# Swap by swap on a minibinder for a lipocalin-like protein

The starting design was a 75-residue, three-helix minibinder set against a lipocalin-like domain-containing protein from Streptomyces pathocidini. All structures and binding outcomes here were predicted, not measured.

Target: MMVLSAAQLVGTWTLETVTVTRPGSTITLRNPDVSGMLCYSPDHHLLAMIRLSKAPPAAGSFPLPEFIAYAGCAAISGDQIECRVQIGSDRALVGSVQTRMAVLRDHQLHLSTSYMESEAVLTWRKAAS

Starting binder: MKLEKLKKILKKLNKILKHNDPSEIGYKFKQLFQELYRLIEEVGDDDEEAKKYKKEFEKYKEIYIIFKAFGIFDT

In silico complex, binder last:
């Protein structure tokens, strides 16, 4: 398996899916329920903007923030991306450190995180020029 | 007592998701969810009211991982 490099990450990516997996349950969000853009610059800054439409199926009718956005300095170490967030749309984002496992496969960038027995995977595709 | 606290937190969570400032919703949700998680582990499985709240808790677990997926809860 190929180790992700900064050069491979450079550019603009569009969000295709968000998949949340738990024991016995898998939920996938896609357009129009979720959309997003991620940019990684040659000077190692990451910008992410994600629109989440109201009430993903698993959450029922509870509203979530329409936009989640953040930016900061990001570095790649092995198969992980670490972003030190400098600016964000929610108070919880500013000053936080975002860590994701990163796999580039089949022209898609999979960024994942886990909590307890759940895993969330955001699947990104390089934007067409 | 524990059930009363659990009920109050669930009510606060529901209100936050409906009426709060978009810039504060992740922050407030995280704090209440962490308290809810701690309390839900202390409640027995044989109480019918507790079973109802545990079912509602599973919904908030889904919301939590979605927030985490978008970077709000990473540390």
């Amino acid at each position: 398996m190929m180790v992700l490099s900064a050069a491979q990450l450079v550019g603009t990516w569009t969000l295709e899916t968000v998949t949340v997996t738990r024991p016995g349950s898998t939920i996938t969000l896609r357009n129009p329920d979720v959309s997003g853009m991620l940019c990684y610059s040659p000077d190692h800054h990451l910008l992410a903007m994600i629109r989440l439409s109201k009430a993903p199926p698993a959450a029922g009718s509870f509203p979530l923030p329409e936009f989640i956005a953040y930016a900061g300095c990001a570095a790649i170490s092995g198969d992980q991306i670490e972003c030190r967030v400098q600016i964000g749309s929610d108070r919880a984002l500013v000053g936080s450190v975002q860590t994701r496992m990163a796999v580039l496969r089949d022209h898609q960038l999979h960024l994942s995180t886990s909590y307890m027995e759940s895993e969330a995977v955001l699947t990104w595709r390089k934007a067409a020029s | 007592m524990k059930l009363e606290k659990l009920k109050k937190i669930l009510k606060k969570l529901n209100k936050i998701l409906k009426h709060n400032d978009p810039s504060e919703i992740g922050y407030k949700f995280k704090q209440l969810f962490q308290e809810l998680y701690r309390l839900i582990e202390e409640v027995g499985d044989d109480d019918e009211e507790a079973k109802k709240y545990k079912k509602e808790f599973e919904k908030y677990k889904e919301i939590y991982i979605i927030f985490k997926a978008f970077g709000i809860f990473d540390t």

Helix 3 lay across the target's strands, with binder Ile65 against target Val20 and Ala120, and binder Phe70 among target Ile50, Leu52 and Leu122. Helix 1 met the target's Phe62 loop, helix 2 reached target Asp90 and Tyr115, and the tail ran beside target Gln98 and Arg100. Each round changed the incumbent, the best design so far.

## Round 1: Lys18Tyr, Phe33Glu, Tyr37Leu

Binder Lys18 had no steady partner, while Phe33 touched target Tyr115 and Tyr37 target Met116. Given these swaps, the binder was predicted to bind worse. No reliable pose emerged, though losing helix 2's aromatic packing may have hurt.

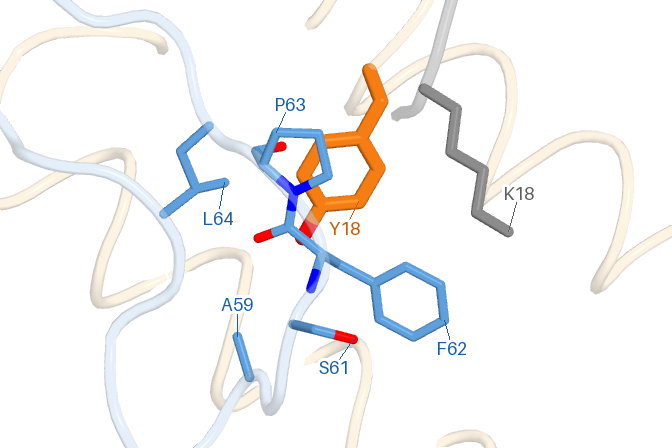
Lys18Tyr overlaid on the earlier pose near target Phe62 and Pro63, with the old side chain gray, the new orange and the target blue. Here and below, any dashes link polar atoms that lie close in one sampled model; the text follows the consensus of the predictions, so the two can differ.

## Round 2: Leu17Val, Glu62Arg, Phe67Lys

Binder Leu17 and Phe67 rested on the target's Phe62 loop, and binder Glu62 paired with target Arg22. For predicted binding, the swaps were detrimental. The pose was uncertain; positive charges facing an arginine and a hydrophobic loop were plausible liabilities.

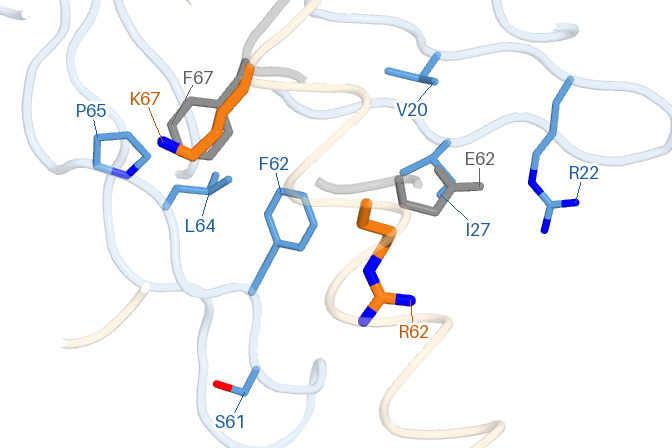
Glu62Arg and Phe67Lys near target Arg22, Leu64 and Pro65.

## Round 3: Gly26Asn, Tyr27Asp

Both original residues made backbone hydrogen bonds to target Asp90, and the tyrosine leaned on target Arg91 and Ala92. With the swaps, the modelled hold loosened. Placement was unreliable, but the new aspartate may have repelled Asp90.

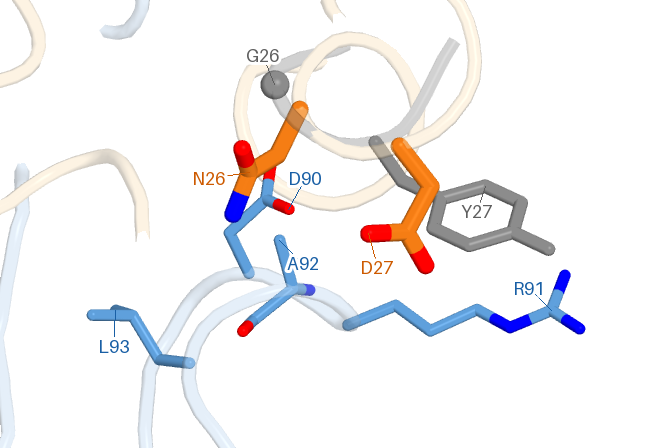
Gly26Asn and Tyr27Asp overlaid on the earlier pose near target Asp90 and Arg91.

## Round 4: Glu62Ile

Binder Glu62 touched target Ala58 and formed a salt bridge with target Arg22. Taking on isoleucine improved predicted binding, giving a new incumbent. Ile62 packed against both partners, and binder Ile65 gained target Ser114. Nonpolar packing apparently served better here than the charge pair.

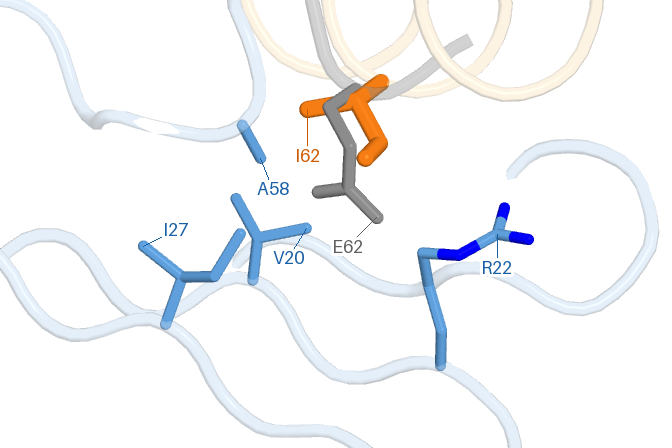
Glu62Ile beside target Arg22, Ile27 and Ala58.

## Round 5: Ile16Ser, Ser23Glu, Lys68Pro

Binder Ile16 touched target Phe62 and Pro63; binder Ser23 and Lys68 made backbone hydrogen bonds to target Arg91 and Arg100, respectively. With the swaps in place, computed binding was far weaker than the incumbent's. No dependable pose formed, possibly because proline distorted helix 3.

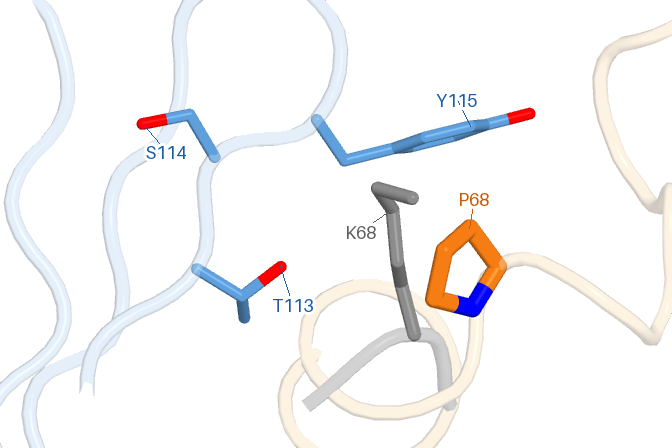
Lys68Pro near target Thr113 and Tyr115.

## Round 6: Lys59Glu, Ile63Leu, Thr75Asp

Binder Lys59 and Ile63 sat on target Ala59, while binder Thr75 grazed target Ser96 and Val97. Incorporating the swaps left predicted affinity about level, so they were dropped. Asp75 paired with target Arg100, perhaps offsetting the lost salt bridge between binder Glu24 and target Arg91.

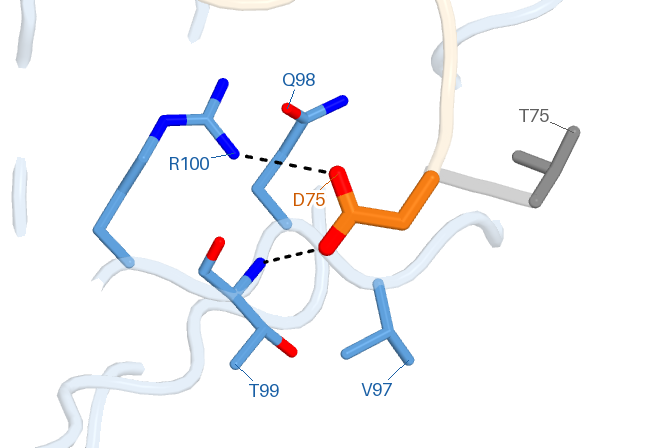
Thr75Asp near target Gln98 and Arg100, with the old binder overlaid on the new pose.

## Round 7: Gln34Glu, Lys55Arg

Neither binder residue had a steady target partner. Given both swaps, the binder was expected to bind no differently, and the incumbent stayed. The replacements found no partners either, which probably explained it.

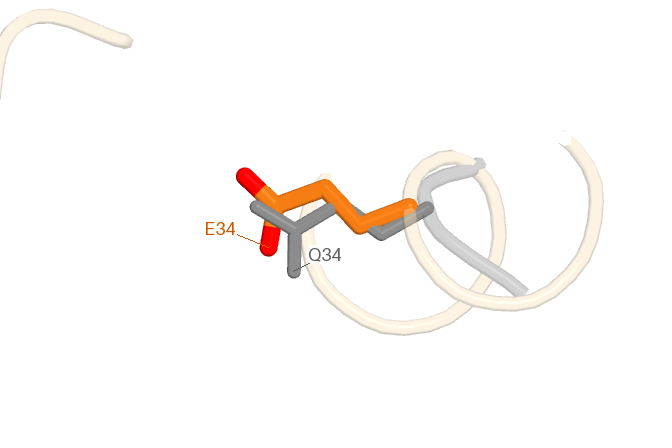
Gln34Glu, with no target residue near enough to draw.

## Round 8: Ser23Ala

Binder Ser23 hydrogen-bonded to target Arg91, backbone to backbone. As far as predicted binding went, alanine was neutral and was not kept. The bond survived, presumably because it needed no side chain.

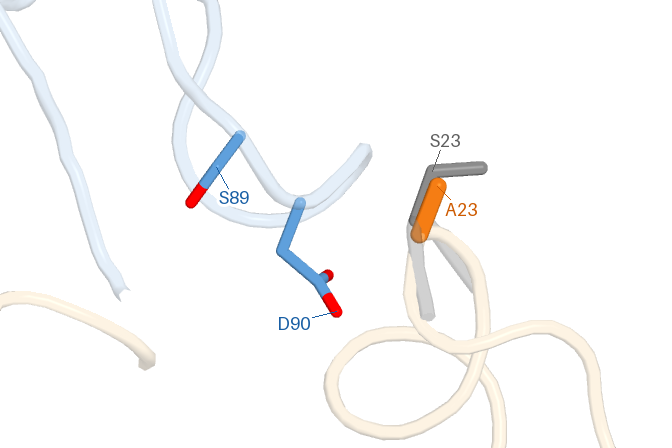
Ser23Ala beside target Ser89 and Asp90.

## Round 9: Ile72Val, Asp74Ala

In the binder's tail, Ile72 touched target Ile68, Asp90 and Leu93, while Asp74 engaged target Gln98, Thr99 and Arg100. With both swaps, the modelled hold tightened greatly, and both were carried forward. Val72 kept only Ile68, Ala74 met target Ala92, and binder Tyr37 gained target Tyr115 and Glu117. Smaller tail residues may have let the binder reseat.

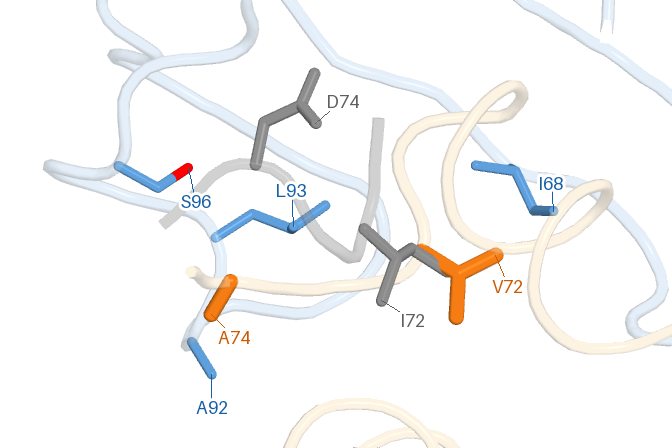
Ile72Val and Asp74Ala near target Ile68 and Ala92, with the old binder overlaid on the new pose.

## Round 10: Ile65Leu

Binder Ile65 nestled among target residues including Val20, Thr113, Tyr115 and Ala120. Taking on leucine brought a large predicted loss of binding. Leu65 missed Thr113 and Tyr115, suggesting that the site depended on isoleucine's branching as well as its hydrophobicity.

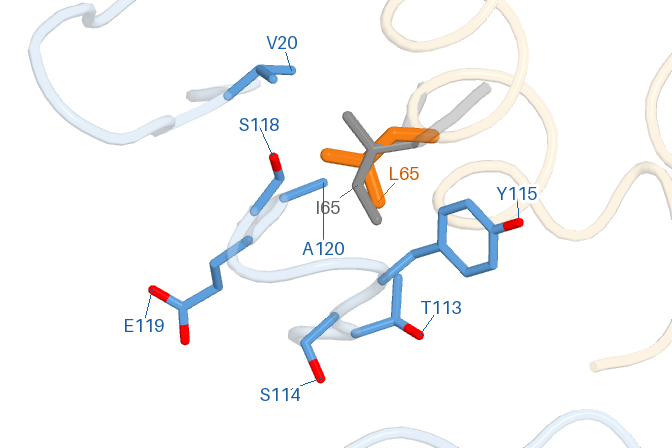
Ile65Leu among target Val20, Thr113 and Tyr115.

## Round 11: Gln34Glu

Binder Gln34 now brushed target Tyr115. With glutamate in place, computed binding was far weaker than the incumbent's. Glu34 had no steady partner, and binder Tyr37 lost its hydrogen bond to target Glu117. The reseated helix may have exposed a previously harmless charge to repulsion from Glu117.

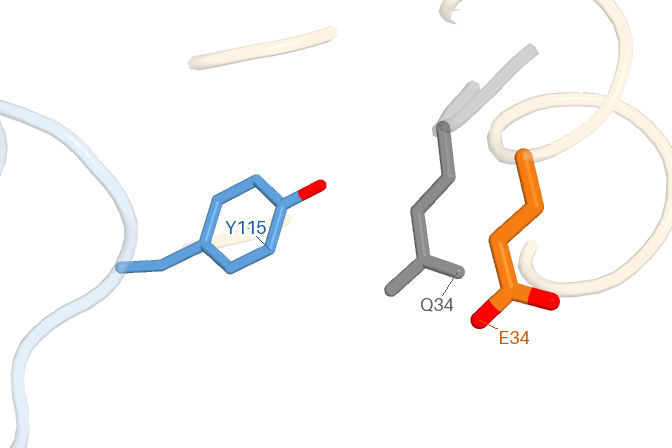
Gln34Glu beside target Tyr115.

## Round 12: Val72Ile

Binder Val72 rested on target Ile68. Restoring isoleucine sharply reduced predicted affinity. Ile72 touched target Asp90 again, while binder Tyr37 lost target Tyr115 and Glu117. This isolated valine's importance alongside binder Ala74: an extra methyl group seemingly pushed the binder toward its older seating.

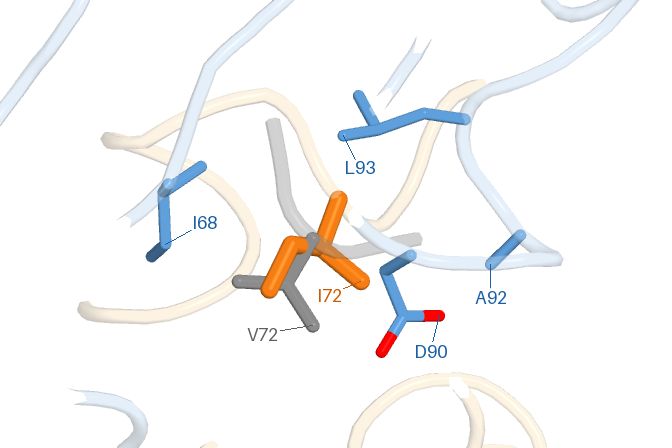
Val72Ile near target Ile68 and Asp90.

## Round 13: Lys59Glu, Phe73Tyr, Thr75Asp

In the binder, Lys59 touched target Ala59, Phe73 made a backbone hydrogen bond to target Gln98, and Thr75 had no steady partner. Given these swaps, the binder was predicted to bind far worse. Tyr73 kept the bond and Asp75 paired with target Arg100, but Glu59 only skimmed the target and packing shifted elsewhere. No single swap could be blamed.

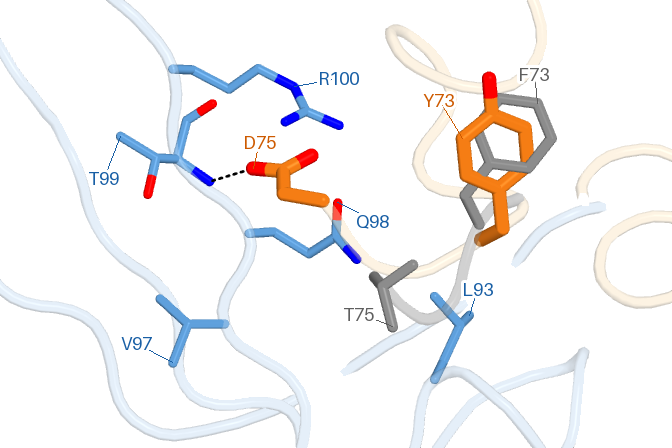
Phe73Tyr and Thr75Asp near target Gln98 and Arg100.

## Round 14: Lys15Ser, Gln34Glu

Binder Lys15 made no lasting contact, and Gln34 lightly touched target Tyr115. For computed binding, the pair was detrimental. Neither replacement engaged the target, and binder Tyr37 left Tyr115. Round 11 made glutamate the likelier cause.

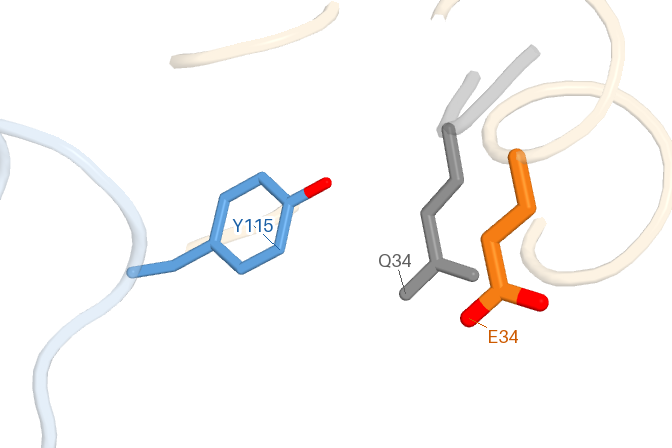
Gln34Glu near target Tyr115.

## Round 15: Ser23Ala, Phe33Val, Phe70Leu

In the binder, Ser23 grazed target Asp90, Phe33 lay on target Tyr115, and Phe70 occupied the hydrophobic patch around target Ile50. With the swaps, the modelled hold tightened, and this design became the incumbent. Leu70 retained target Ile50, Leu52 and Leu122, while binder Val33, Lys61 and Tyr64 gathered around target Met116. Reduced bulk may have allowed closer seating, though credit could not be divided.

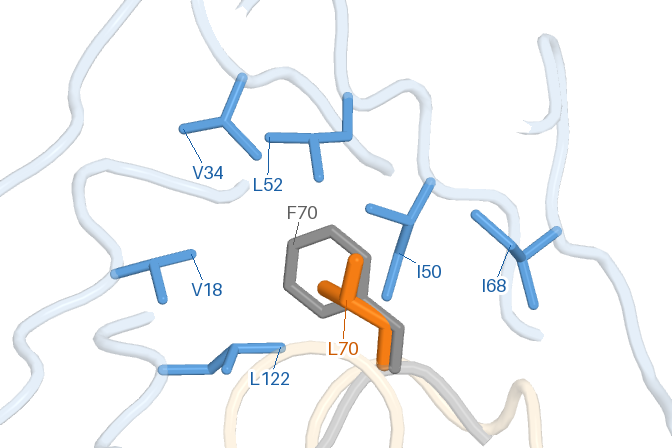
Phe70Leu among target Ile50, Leu52 and Leu122.

## Round 16: Lys59Glu

Binder Lys59 lay against target Ala59. Taking on glutamate alone produced a predicted loss of binding. Glu59 merely brushed target Ala58, and binder Leu70 left target Leu52. Lysine's longer chain probably suited this loop better, a preference that other swaps or the earlier seating could have masked in round 6.

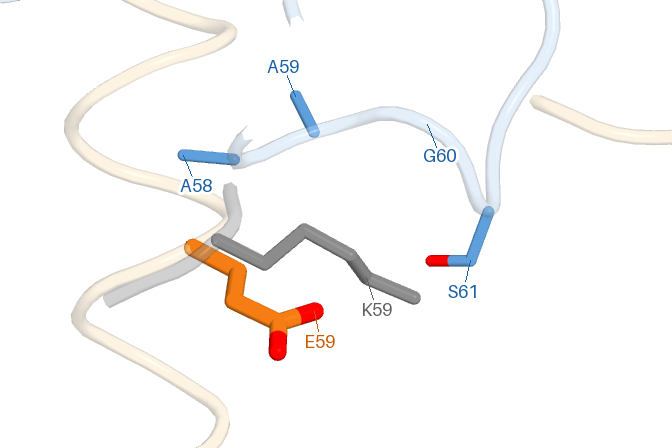
Lys59Glu beside target Ala58 and Ala59.

## Round 17: Lys18Gln, Thr75Asp

Binder Lys18 and Thr75 scarcely reached target Pro63 and Val97, respectively. Incorporating both swaps boosted predicted affinity, and they were kept. Gln18 hydrogen-bonded to target Ser61's backbone and met target Phe62. Asp75 bonded with target Gln98, Thr99 and Arg100. Either could have helped, although Asp75 had reached Arg100 in earlier combinations without a net gain.

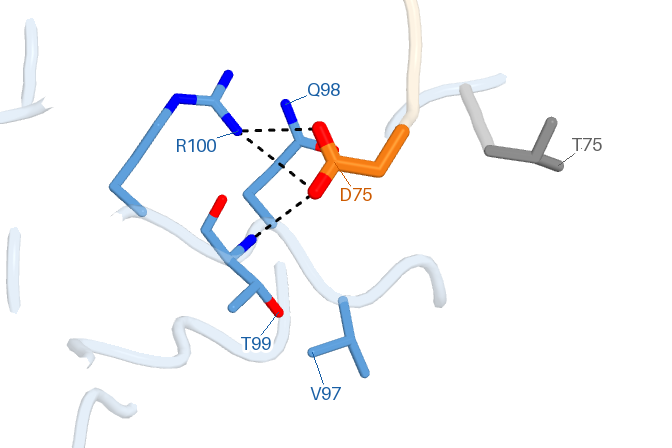
Thr75Asp beside target Gln98, Thr99 and Arg100.

## Round 18: Lys51Arg, Glu56Arg, Ile65Leu

Binder Lys51 and Glu56 lacked steady partners, while Ile65 still lay against target Val20 and Thr113. With the swaps in place, computed binding fell far below the incumbent's. The arginines stayed unengaged, and Leu65 lost both those neighbours. Leucine, again missing Thr113, was the probable cause.

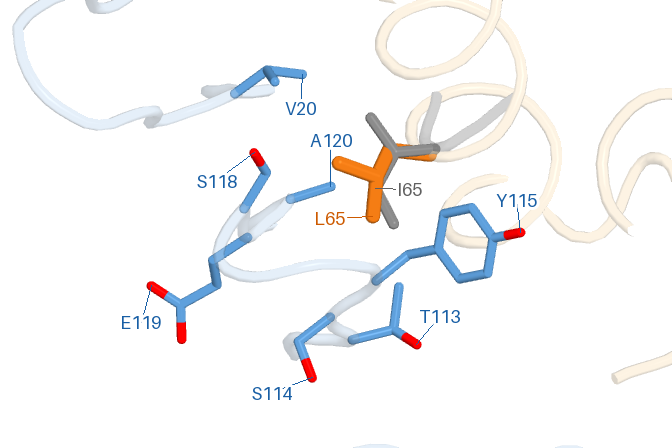
Ile65Leu near target Val20, Thr113 and Ala120.

## The resulting design

The round 17 design was best overall, with far better predicted binding than the start. It carried Lys18Gln, Ser23Ala, Phe33Val, Glu62Ile, Phe70Leu, Ile72Val, Asp74Ala and Thr75Asp.

Final binder: MKLEKLKKILKKLNKILQHNDPAEIGYKFKQLVQELYRLIEEVGDDDEEAKKYKKEFEKYKIIYIIFKALGVFAD

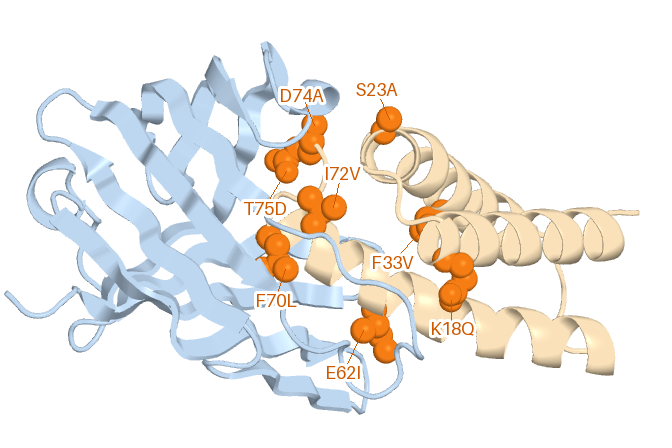
The final complex, with the target pale blue, the binder pale orange and changed side chains as orange spheres.

## What this target wanted

The predictions favored a closely fitted hydrophobic face on the binder's third helix and tail: Ile62 against target Arg22, Ile65 against target Val20 and Thr113, Leu70 by target Leu52, and compact Val72 on target Ile68. Single swaps supported the choices at binder positions 62, 65 and 72, along with Lys59 and an uncharged Gln34.

Around that face, they favored binder Val33 and Tyr37 at target Met116, a small Ala74, a hydrogen-bonding Gln18 at the target's Phe62 loop, and an acidic Asp75 facing target Arg100, although these were tested only in combinations.

They argued against leucine at binder position 65, isoleucine at 72 and, once the binder had reseated, glutamate at 34 or 59. Proline in helix 3 and new charges at hydrophobic contacts also looked risky, on less direct evidence. Overall, the predictions rewarded side-chain fit more consistently than added salt bridges.